Client: What is the target, and where does the binder sit?

Consultant: It is an archaeal PAS domain-containing protein. The site combines helices and loops, with several aromatic side chains and some acidic ones. The binding effects and structures described here are computed, not measured.

Client: Here is the target sequence: MEYKKLKETELFSFFHFTETGRRYGLGGLTEIHLKPGGFQEFIDITLKVDRSDGVHEGVLYLDRDWIGSAMTVNPFGKDLAKSFVEAVTHPADKEKASKVVSTIWGLTGIKDQVIRISENETTEEVPIQKLSDVYTGIEKCYSLNLDKSRILVENILDVGRNRLKIEISSVEEENQD

And the starting minibinder, of 63 residues: MSEEIREILKNPDFIRDFKLLLKVYARELEEEGRNNPKALENIAIDFKMYLEFLFKYYRKKLR

Modelled complex:
């Protein structure tokens, strides 16, 4: 998705994200830093955008105290994460990525132990327990490759600040070699 | 106590956060709570908890 079009999404219109900085990176990618209209000490977004305005990577950081526990999930964090994933993810993977990320917050009441996501010839399963364990802090990270995108969910454990990281990046499949 | 609250309410960062919290929960009420008393109760409980989170956070900043 082009960054110009991303600025027309709910991320900007409802959550009031604005640019707080830009940094030219190596490899022709610009790093764009975004903050929401409130809760700025708890929420960060970083994008990597190419010269054609294409978004190659998006990272959402959420303060873990702010997002809540498995028993008292913050619906604000869930809504924000969904809006982020829908804005940044390649269209071919958007519904699958949204389902995976939404499952991070929906831990109870799920009948199946996995979410089935077809990739290539085999059905890939996302273990709900692994996603739950990342959310609760038991597991460090989980990553999943979709058709055109990669999802990484990770606990960032820093002194005095714990955050949940949700990263969406492009995966090139049809190479020219 | 009321003096502490008045100082927190003067903080533009608190007001900014509070406005966005209200916006999010107003949408939750409209979408989920309209026809479901249990959902309405849960939304109200969550809102109270996160409002208390905001007050606790900005109270520490009064230092």
């Amino acid at each position: 998705m082009e960054y110009k079009k991303l600025k027309e999404t709910e991320l900007f219109s409802f959550f009031h994200f604005t640019e707080t900085g830009r940094r030219y990176g190596l490899g022709g990618l610009t790093e764009i830093h975004l903050k929401p209209g409130g809760f700025q000490e708890f929420i960060d977004i970083t994008l990597k955008v190419d010269r054609s305005d294409g978004v190659h990577e998006g990272v959402l950081y959420l303060d873990r105290d702010w997002i809540g526990s498995a028993m008292t999930v913050n619906p604000f964090g869930k809504d924000l994460a969904k809006s982020f994933v829908e804005a940044v993810t390649h269209p071919a993977d958007k519904e699958k990525a949204s389902k995976v990320v939404s499952t991070i917050w929906g831990l109870t009441g799920i009948k199946d132990q996995v979410i089935r996501i077809s990739e290539n010839e085999t059905t890939e399963e996302v273990p709900i327990q692994k996603l739950s364990d990342v959310y609760t802090g038991i597991e460090k990270c989980y990553s999943l490759n979709l058709d055109k995108s990669r999802i990484l969910v990770e606990n960032i454990l820093d002194v005095g600040r714990n955050r949940l990281k949700i990263e969406i990046s492009s995966v090139e499949e049809e190479n020219q070699d | 106590m009321s003096e502490e609250i008045r100082e927190i309410l003067k903080n533009p960062d608190f007001i900014r956060d509070f406005k966005l919290l209200l916006k999010v929960y107003a949408r939750e009420l409209e979408e989920e709570g309209r026809n479901n008393p249990k959902a309405l109760e849960n939304i109200a409980i969550d809102f109270k908890m996160y409002l208390e989170f905001l007050f606790k956070y900005y109270r520490k900043k009064l230092r």

The first step changes the binder's arginine 16 to glutamate and tyrosine 25 to phenylalanine, both in helix 2. What happens?

Consultant: It is predicted to bind worse than the parent sequence, meaning the best design so far. Arg16 originally hydrogen-bonds to target Gln40, and Tyr25 rests against target Pro75. The variant has no reliable placement, so the cause is unclear.

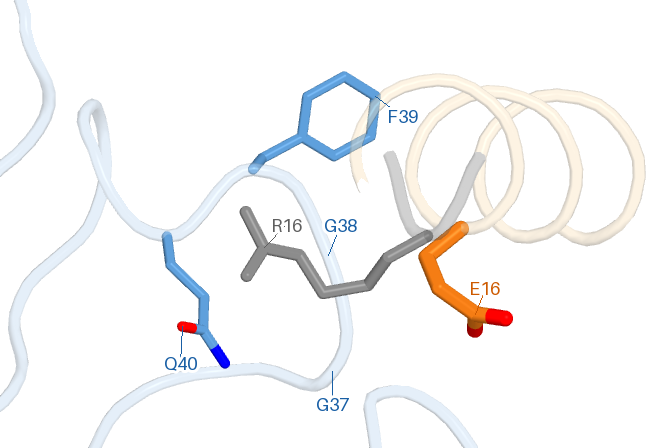
Arginine 16 to glutamate near target Gly38 and Gln40, with the old side chain gray, the new orange and target residues blue. The close-ups each come from a single predicted structure, whose polar contacts are dashed; only those that persist from model to model count as bonds in the text.

Client: What about tyrosine 50 to serine and leucine 54 to methionine, in helix 3?

Consultant: Predicted binding is improved, and both enter the parent sequence. Position 50 trades a hydrogen bond to the target backbone at Thr72 for one at Phe76, while Met54 keeps leucine's contact with target Phe39. Helix 2 contacts also shift, so the smaller serine may let the binder settle differently.

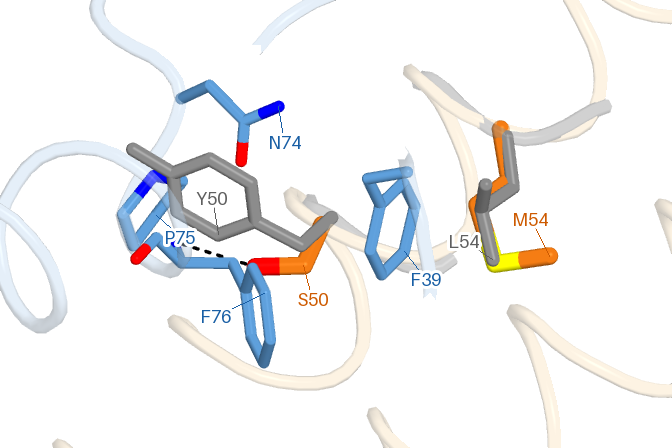
Tyrosine 50 to serine and leucine 54 to methionine near target Phe39 and Phe76, with the old binder overlaid on the new pose.

Client: And arginine 27 to asparagine, arginine 34 to lysine and tyrosine 57 to isoleucine?

Consultant: This comes out ahead in the prediction, so all three carry forward. Ile57 keeps tyrosine's contact with target Phe42 and adds Trp66, plausibly a good hydrophobic fit, though its contribution is not isolated. Position 27 still meets target Phe14, and loop position 34 makes no lasting contact either way.

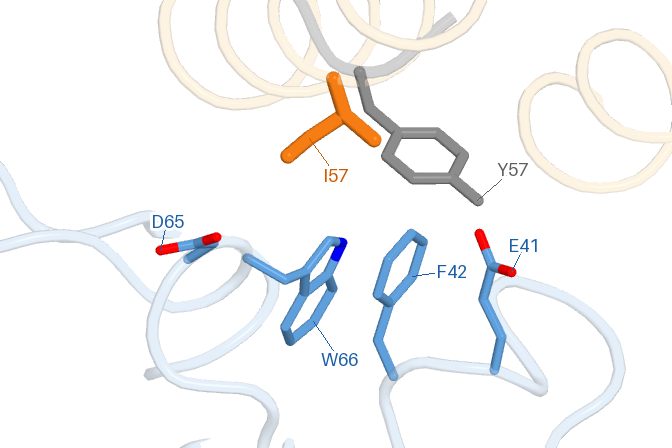
Tyrosine 57 to isoleucine beside target Phe42 and Trp66.

Client: How do aspartate 46 to glycine and phenylalanine 53 to leucine fare?

Consultant: Predicted binding is reduced. Phe53 spans target Gly68, Thr72, Val73 and Asn74, whereas leucine reaches only Asn74. Gly46 nearly loses target Pro75. The lost packing seems to outweigh removing a negative charge near target Asp79.

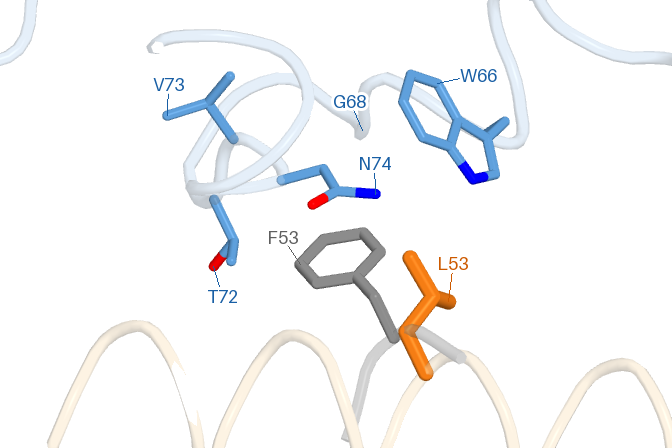
Phenylalanine 53 to leucine beside target Gly68, Thr72, Val73 and Asn74.

Client: What of glutamate 28 to isoleucine and glutamate 31 to arginine, in helix 2?

Consultant: This is a better predicted binder and becomes the parent sequence. The glutamates sit near like charges, target Asp79 and Glu10. Now Ile28 lies against target Phe14, and Arg31 keeps its position's contact with that ring while forming a salt bridge to Glu10. Replacing repulsion with packing and attraction probably helps.

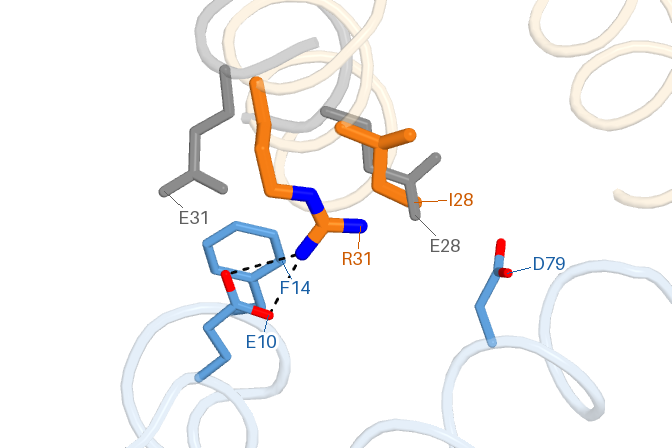
Glutamate 28 to isoleucine and glutamate 31 to arginine near target Glu10, Phe14 and Asp79.

Client: Tyrosine 25 to tryptophan, with phenylalanine 53 to histidine?

Consultant: The pair comes out behind in the prediction. Trp25 loses tyrosine's faint contacts. His53 hydrogen-bonds to the backbone of target Thr72 but packs only against Asn74, suggesting that a polar bond does not replace broad ring contact.

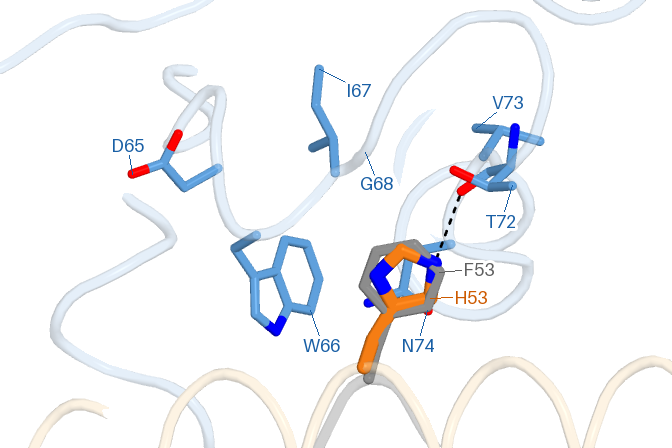
Phenylalanine 53 to histidine near target Thr72 and Asn74.

Client: This step takes aspartate 17 to glutamate, isoleucine 28 to methionine and arginine 31 to phenylalanine.

Consultant: It is predicted to bind far worse. Glu17 preserves aspartate's contacts, but Met28 leaves target Phe14 for Asp79, and Phe31 cannot form the salt bridge to target Glu10. Binder Arg16 also loses target Gln40. Any of these may contribute.

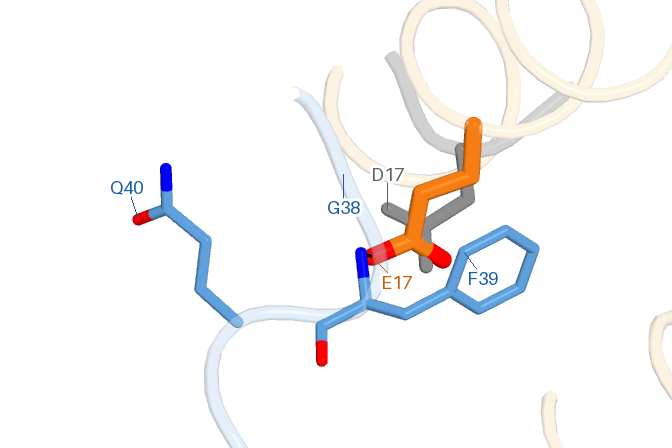
Aspartate 17 to glutamate beside target Gly38, Phe39 and Gln40.

Client: What follows from leucine 20 to isoleucine, tyrosine 25 to methionine and phenylalanine 53 to glutamate?

Consultant: A far poorer predicted binder, with no dependable pose. In the parent sequence, Leu20 nestles among target residues including Phe15, Phe39 and Phe76, while Tyr25 only grazes the surface. Altered branching at 20 and a charge replacing the ring at 53 are plausible causes.

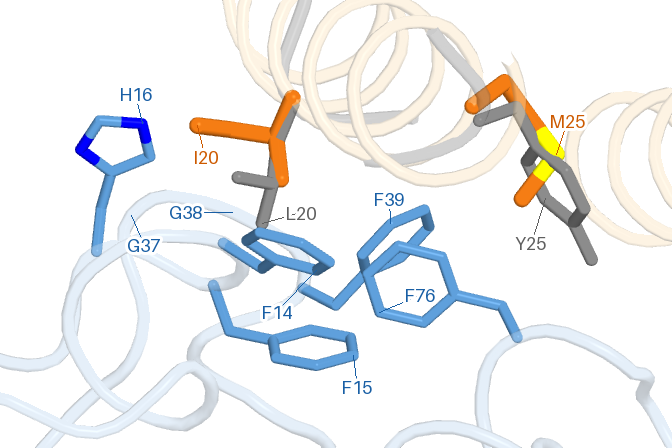
Leucine 20 to isoleucine and tyrosine 25 to methionine with target Phe15, Phe39 and Phe76.

Client: And aspartate 17 to proline, leucine 20 to alanine and phenylalanine 53 to leucine?

Consultant: Predicted binding is greatly reduced, and the binder's placement is uncertain. Proline cannot reproduce Asp17's hydrogen bond to the backbone of target Phe39, and the other substitutions shrink two well-packed side chains, which may compound the loss.

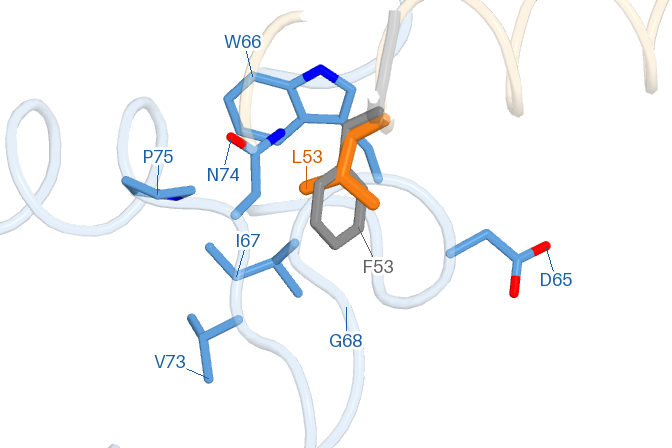
Phenylalanine 53 to leucine near target Val73 and Asn74, with the variant overlaid on the earlier pose.

Client: How about methionine 49 to phenylalanine and serine 50 to leucine?

Consultant: They come out far behind in the prediction, without a trustworthy pose. Met49 ordinarily lies against target Pro75, and Ser50 bonds to the backbone of target Phe76. Leucine lacks that hydroxyl, and the added bulk may fit poorly in this arrangement.

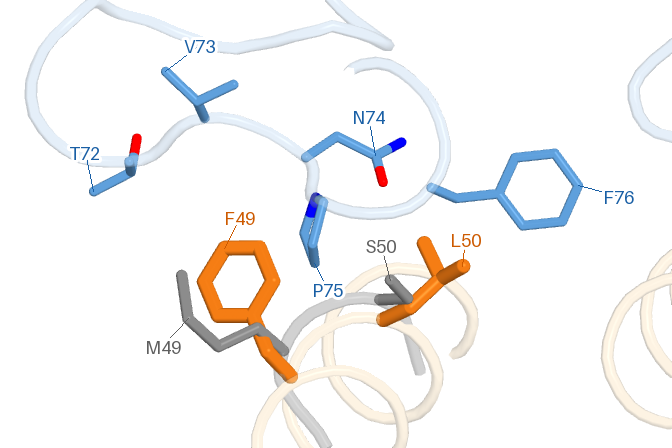
Methionine 49 to phenylalanine and serine 50 to leucine near target Pro75 and Phe76.

Client: Aspartate 17 to proline, now with lysine 23 to glutamine?

Consultant: That is predicted to bind worse. Pro17 touches target Phe39 without the hydrogen bond, and Gln23 only brushes target His16, where lysine packs. Binder Arg16 loses target Gln40 too, suggesting a looser hold on this region.

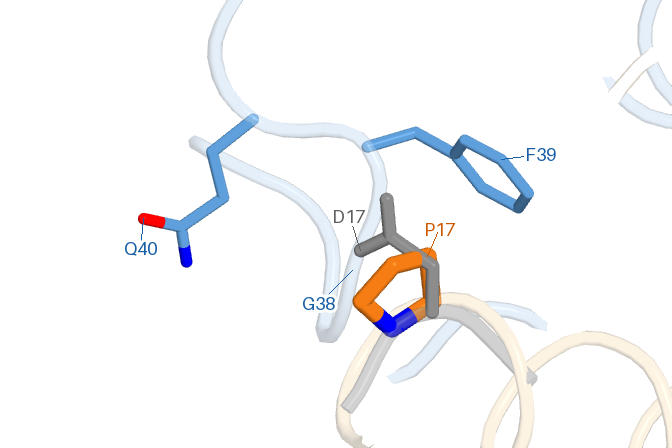
Aspartate 17 to proline beside target Gly38, Phe39 and Gln40.

Client: What do arginine 16 to lysine and aspartate 17 to threonine do?

Consultant: Predicted binding is sharply reduced. Thr17 retains aspartate's contacts, but Lys16 loses the hydrogen bond to target Gln40, so positive charge alone may not replace arginine's reach and bonding geometry. Binder Leu20 and Arg31 also lose packing against target Phe39 and Phe14, respectively.

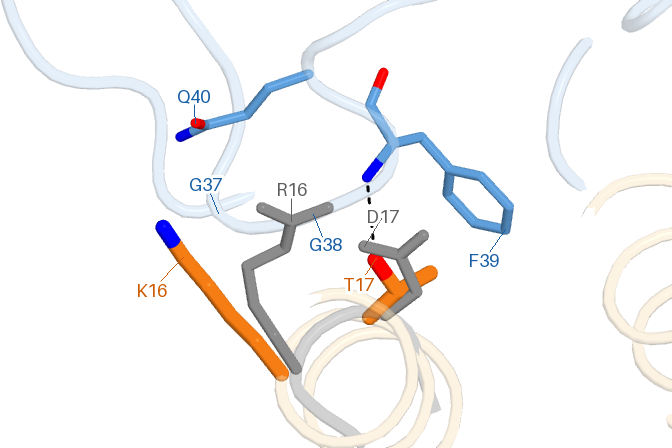
Arginine 16 to lysine and aspartate 17 to threonine near target Gly38, Phe39 and Gln40.

Client: Suppose we return asparagine 27 to arginine and isoleucine 28 to glutamate.

Consultant: The result is a poorer predicted binder. Arg27 gains a salt bridge to target Glu10, but Glu28 gives up target Phe14 and sits near Asp79 again. That repulsion and lost packing probably outweigh the gain.

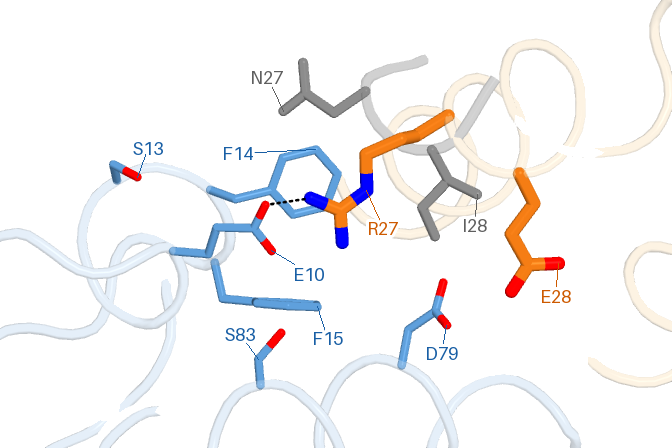
Asparagine 27 to arginine and isoleucine 28 to glutamate near target Glu10, Phe14 and Asp79.

Client: And leucine 9 to isoleucine, in helix 1, with aspartate 46 to serine?

Consultant: This step comes out behind in the prediction. Neither residue at 9 steadily contacts the target, and Ser46 keeps target Pro75 while removing a charge near Asp79. Binder Arg31 loses target Phe14, but the contacts offer no clear explanation.

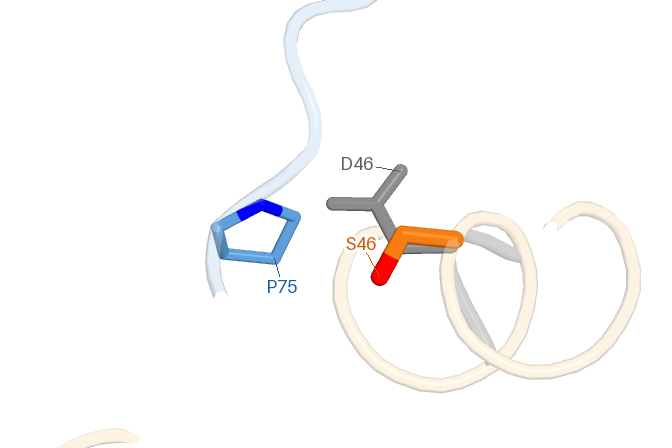
Aspartate 46 to serine beside target Pro75, with the old binder overlaid on the new pose.

Client: What about valine 24 to isoleucine, aspartate 46 to isoleucine and phenylalanine 53 to threonine?

Consultant: They are predicted to make the design bind much worse. Ile24 adds target Phe14 and Ile46 keeps target Pro75, but Thr53 scarcely reaches the surface. Binder Ser50 also loses its hydrogen bond, and Ile28 its packing. Removing the ring at 53 likely contributes.

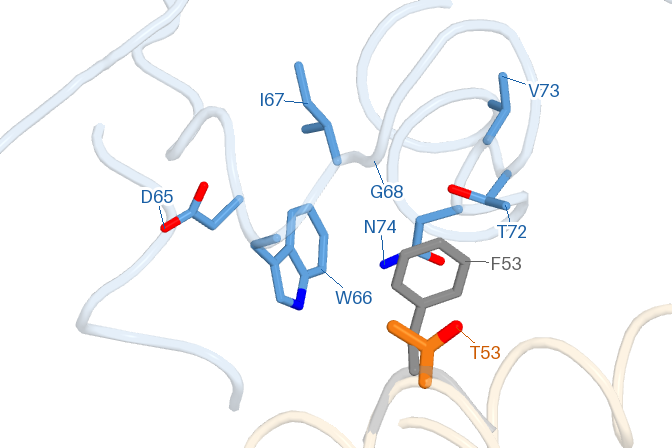
Phenylalanine 53 to threonine near target Trp66 and Asn74.

Client: Aspartate 17 to alanine, with phenylalanine 53 to tyrosine?

Consultant: Predicted binding is reduced. Tyr53 preserves the ring's contacts and adds hydrogen bonding to target Thr72. However, Ala17 loses the bond to target Phe39, and binder Arg16 its bond to target Gln40, which may cost more.

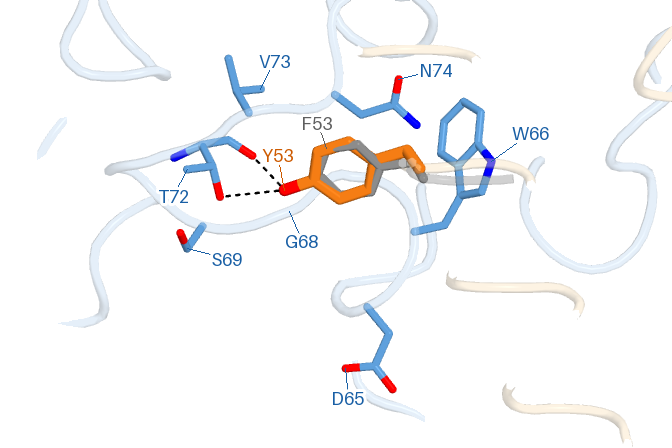
Phenylalanine 53 to tyrosine near target Gly68, Thr72 and Asn74.

Client: And arginine 16 to glutamate with phenylalanine 53 to tyrosine?

Consultant: This is a poorer predicted binder. Tyr53 again bonds to target Thr72, while Glu16 loses target Gln40 and only skims Gly38. That loss may be responsible, but tyrosine never appears alone, so its own effect remains unknown.

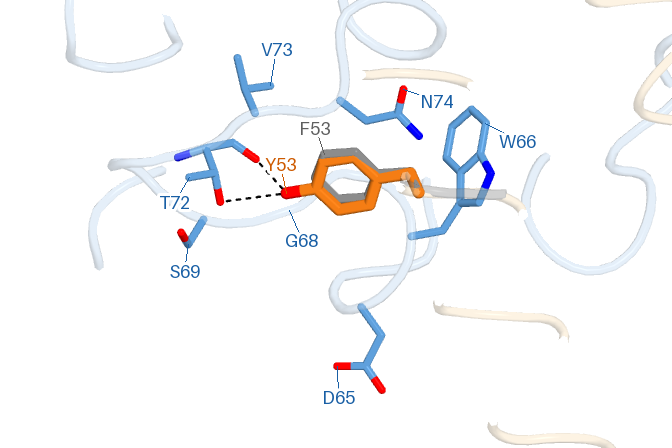
Phenylalanine 53 to tyrosine beside target Thr72, Val73 and Asn74.

Client: Which design is best overall?

Consultant: The one combining the second, third and fifth steps. It is predicted to bind far better than the start, with a confidently modelled interface. Its sequence is: MSEEIREILKNPDFIRDFKLLLKVYANILEREGKNNPKALENIAIDFKMSLEFMFKIYRKKLR

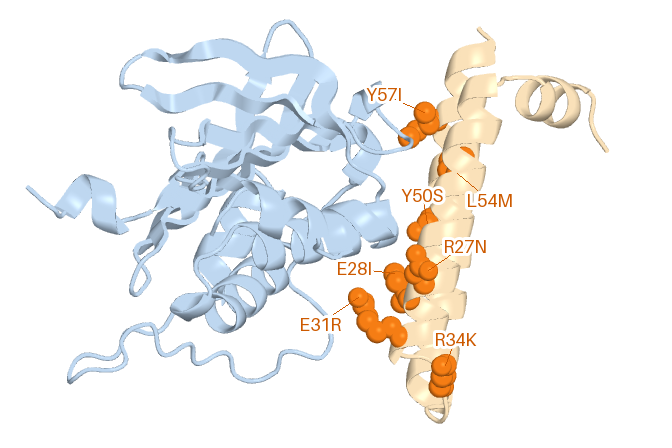
The final complex, with the target pale blue, the binder pale orange and side chains that differ from the start as orange spheres.

Client: So what does this target want from a binder?

Consultant: The substitutions come in groups, so individual preferences are inferences. On binder helix 2, the predictions favor Arg16 and Asp17 for hydrogen bonds to target Gln40 and the Phe39 backbone. They favor hydrophobic Leu20, Val24 and Ile28 against the target's phenylalanines, and positive Arg31 opposite target Glu10.

On helix 3, they favor small, polar Ser50 at the backbone of target Phe76, and the Phe53 ring across the target loop around Val73. Nonpolar Met49, Met54 and Ile57 cover target Pro75, Phe39, and Phe42 with Trp66, respectively.

They disfavor acidic residues at binder positions 28 and 31, smaller or charged replacements at 53, reshaping Leu20, enlarging 49 and 50 together, and giving up the hydrogen bonds at 16 and 17.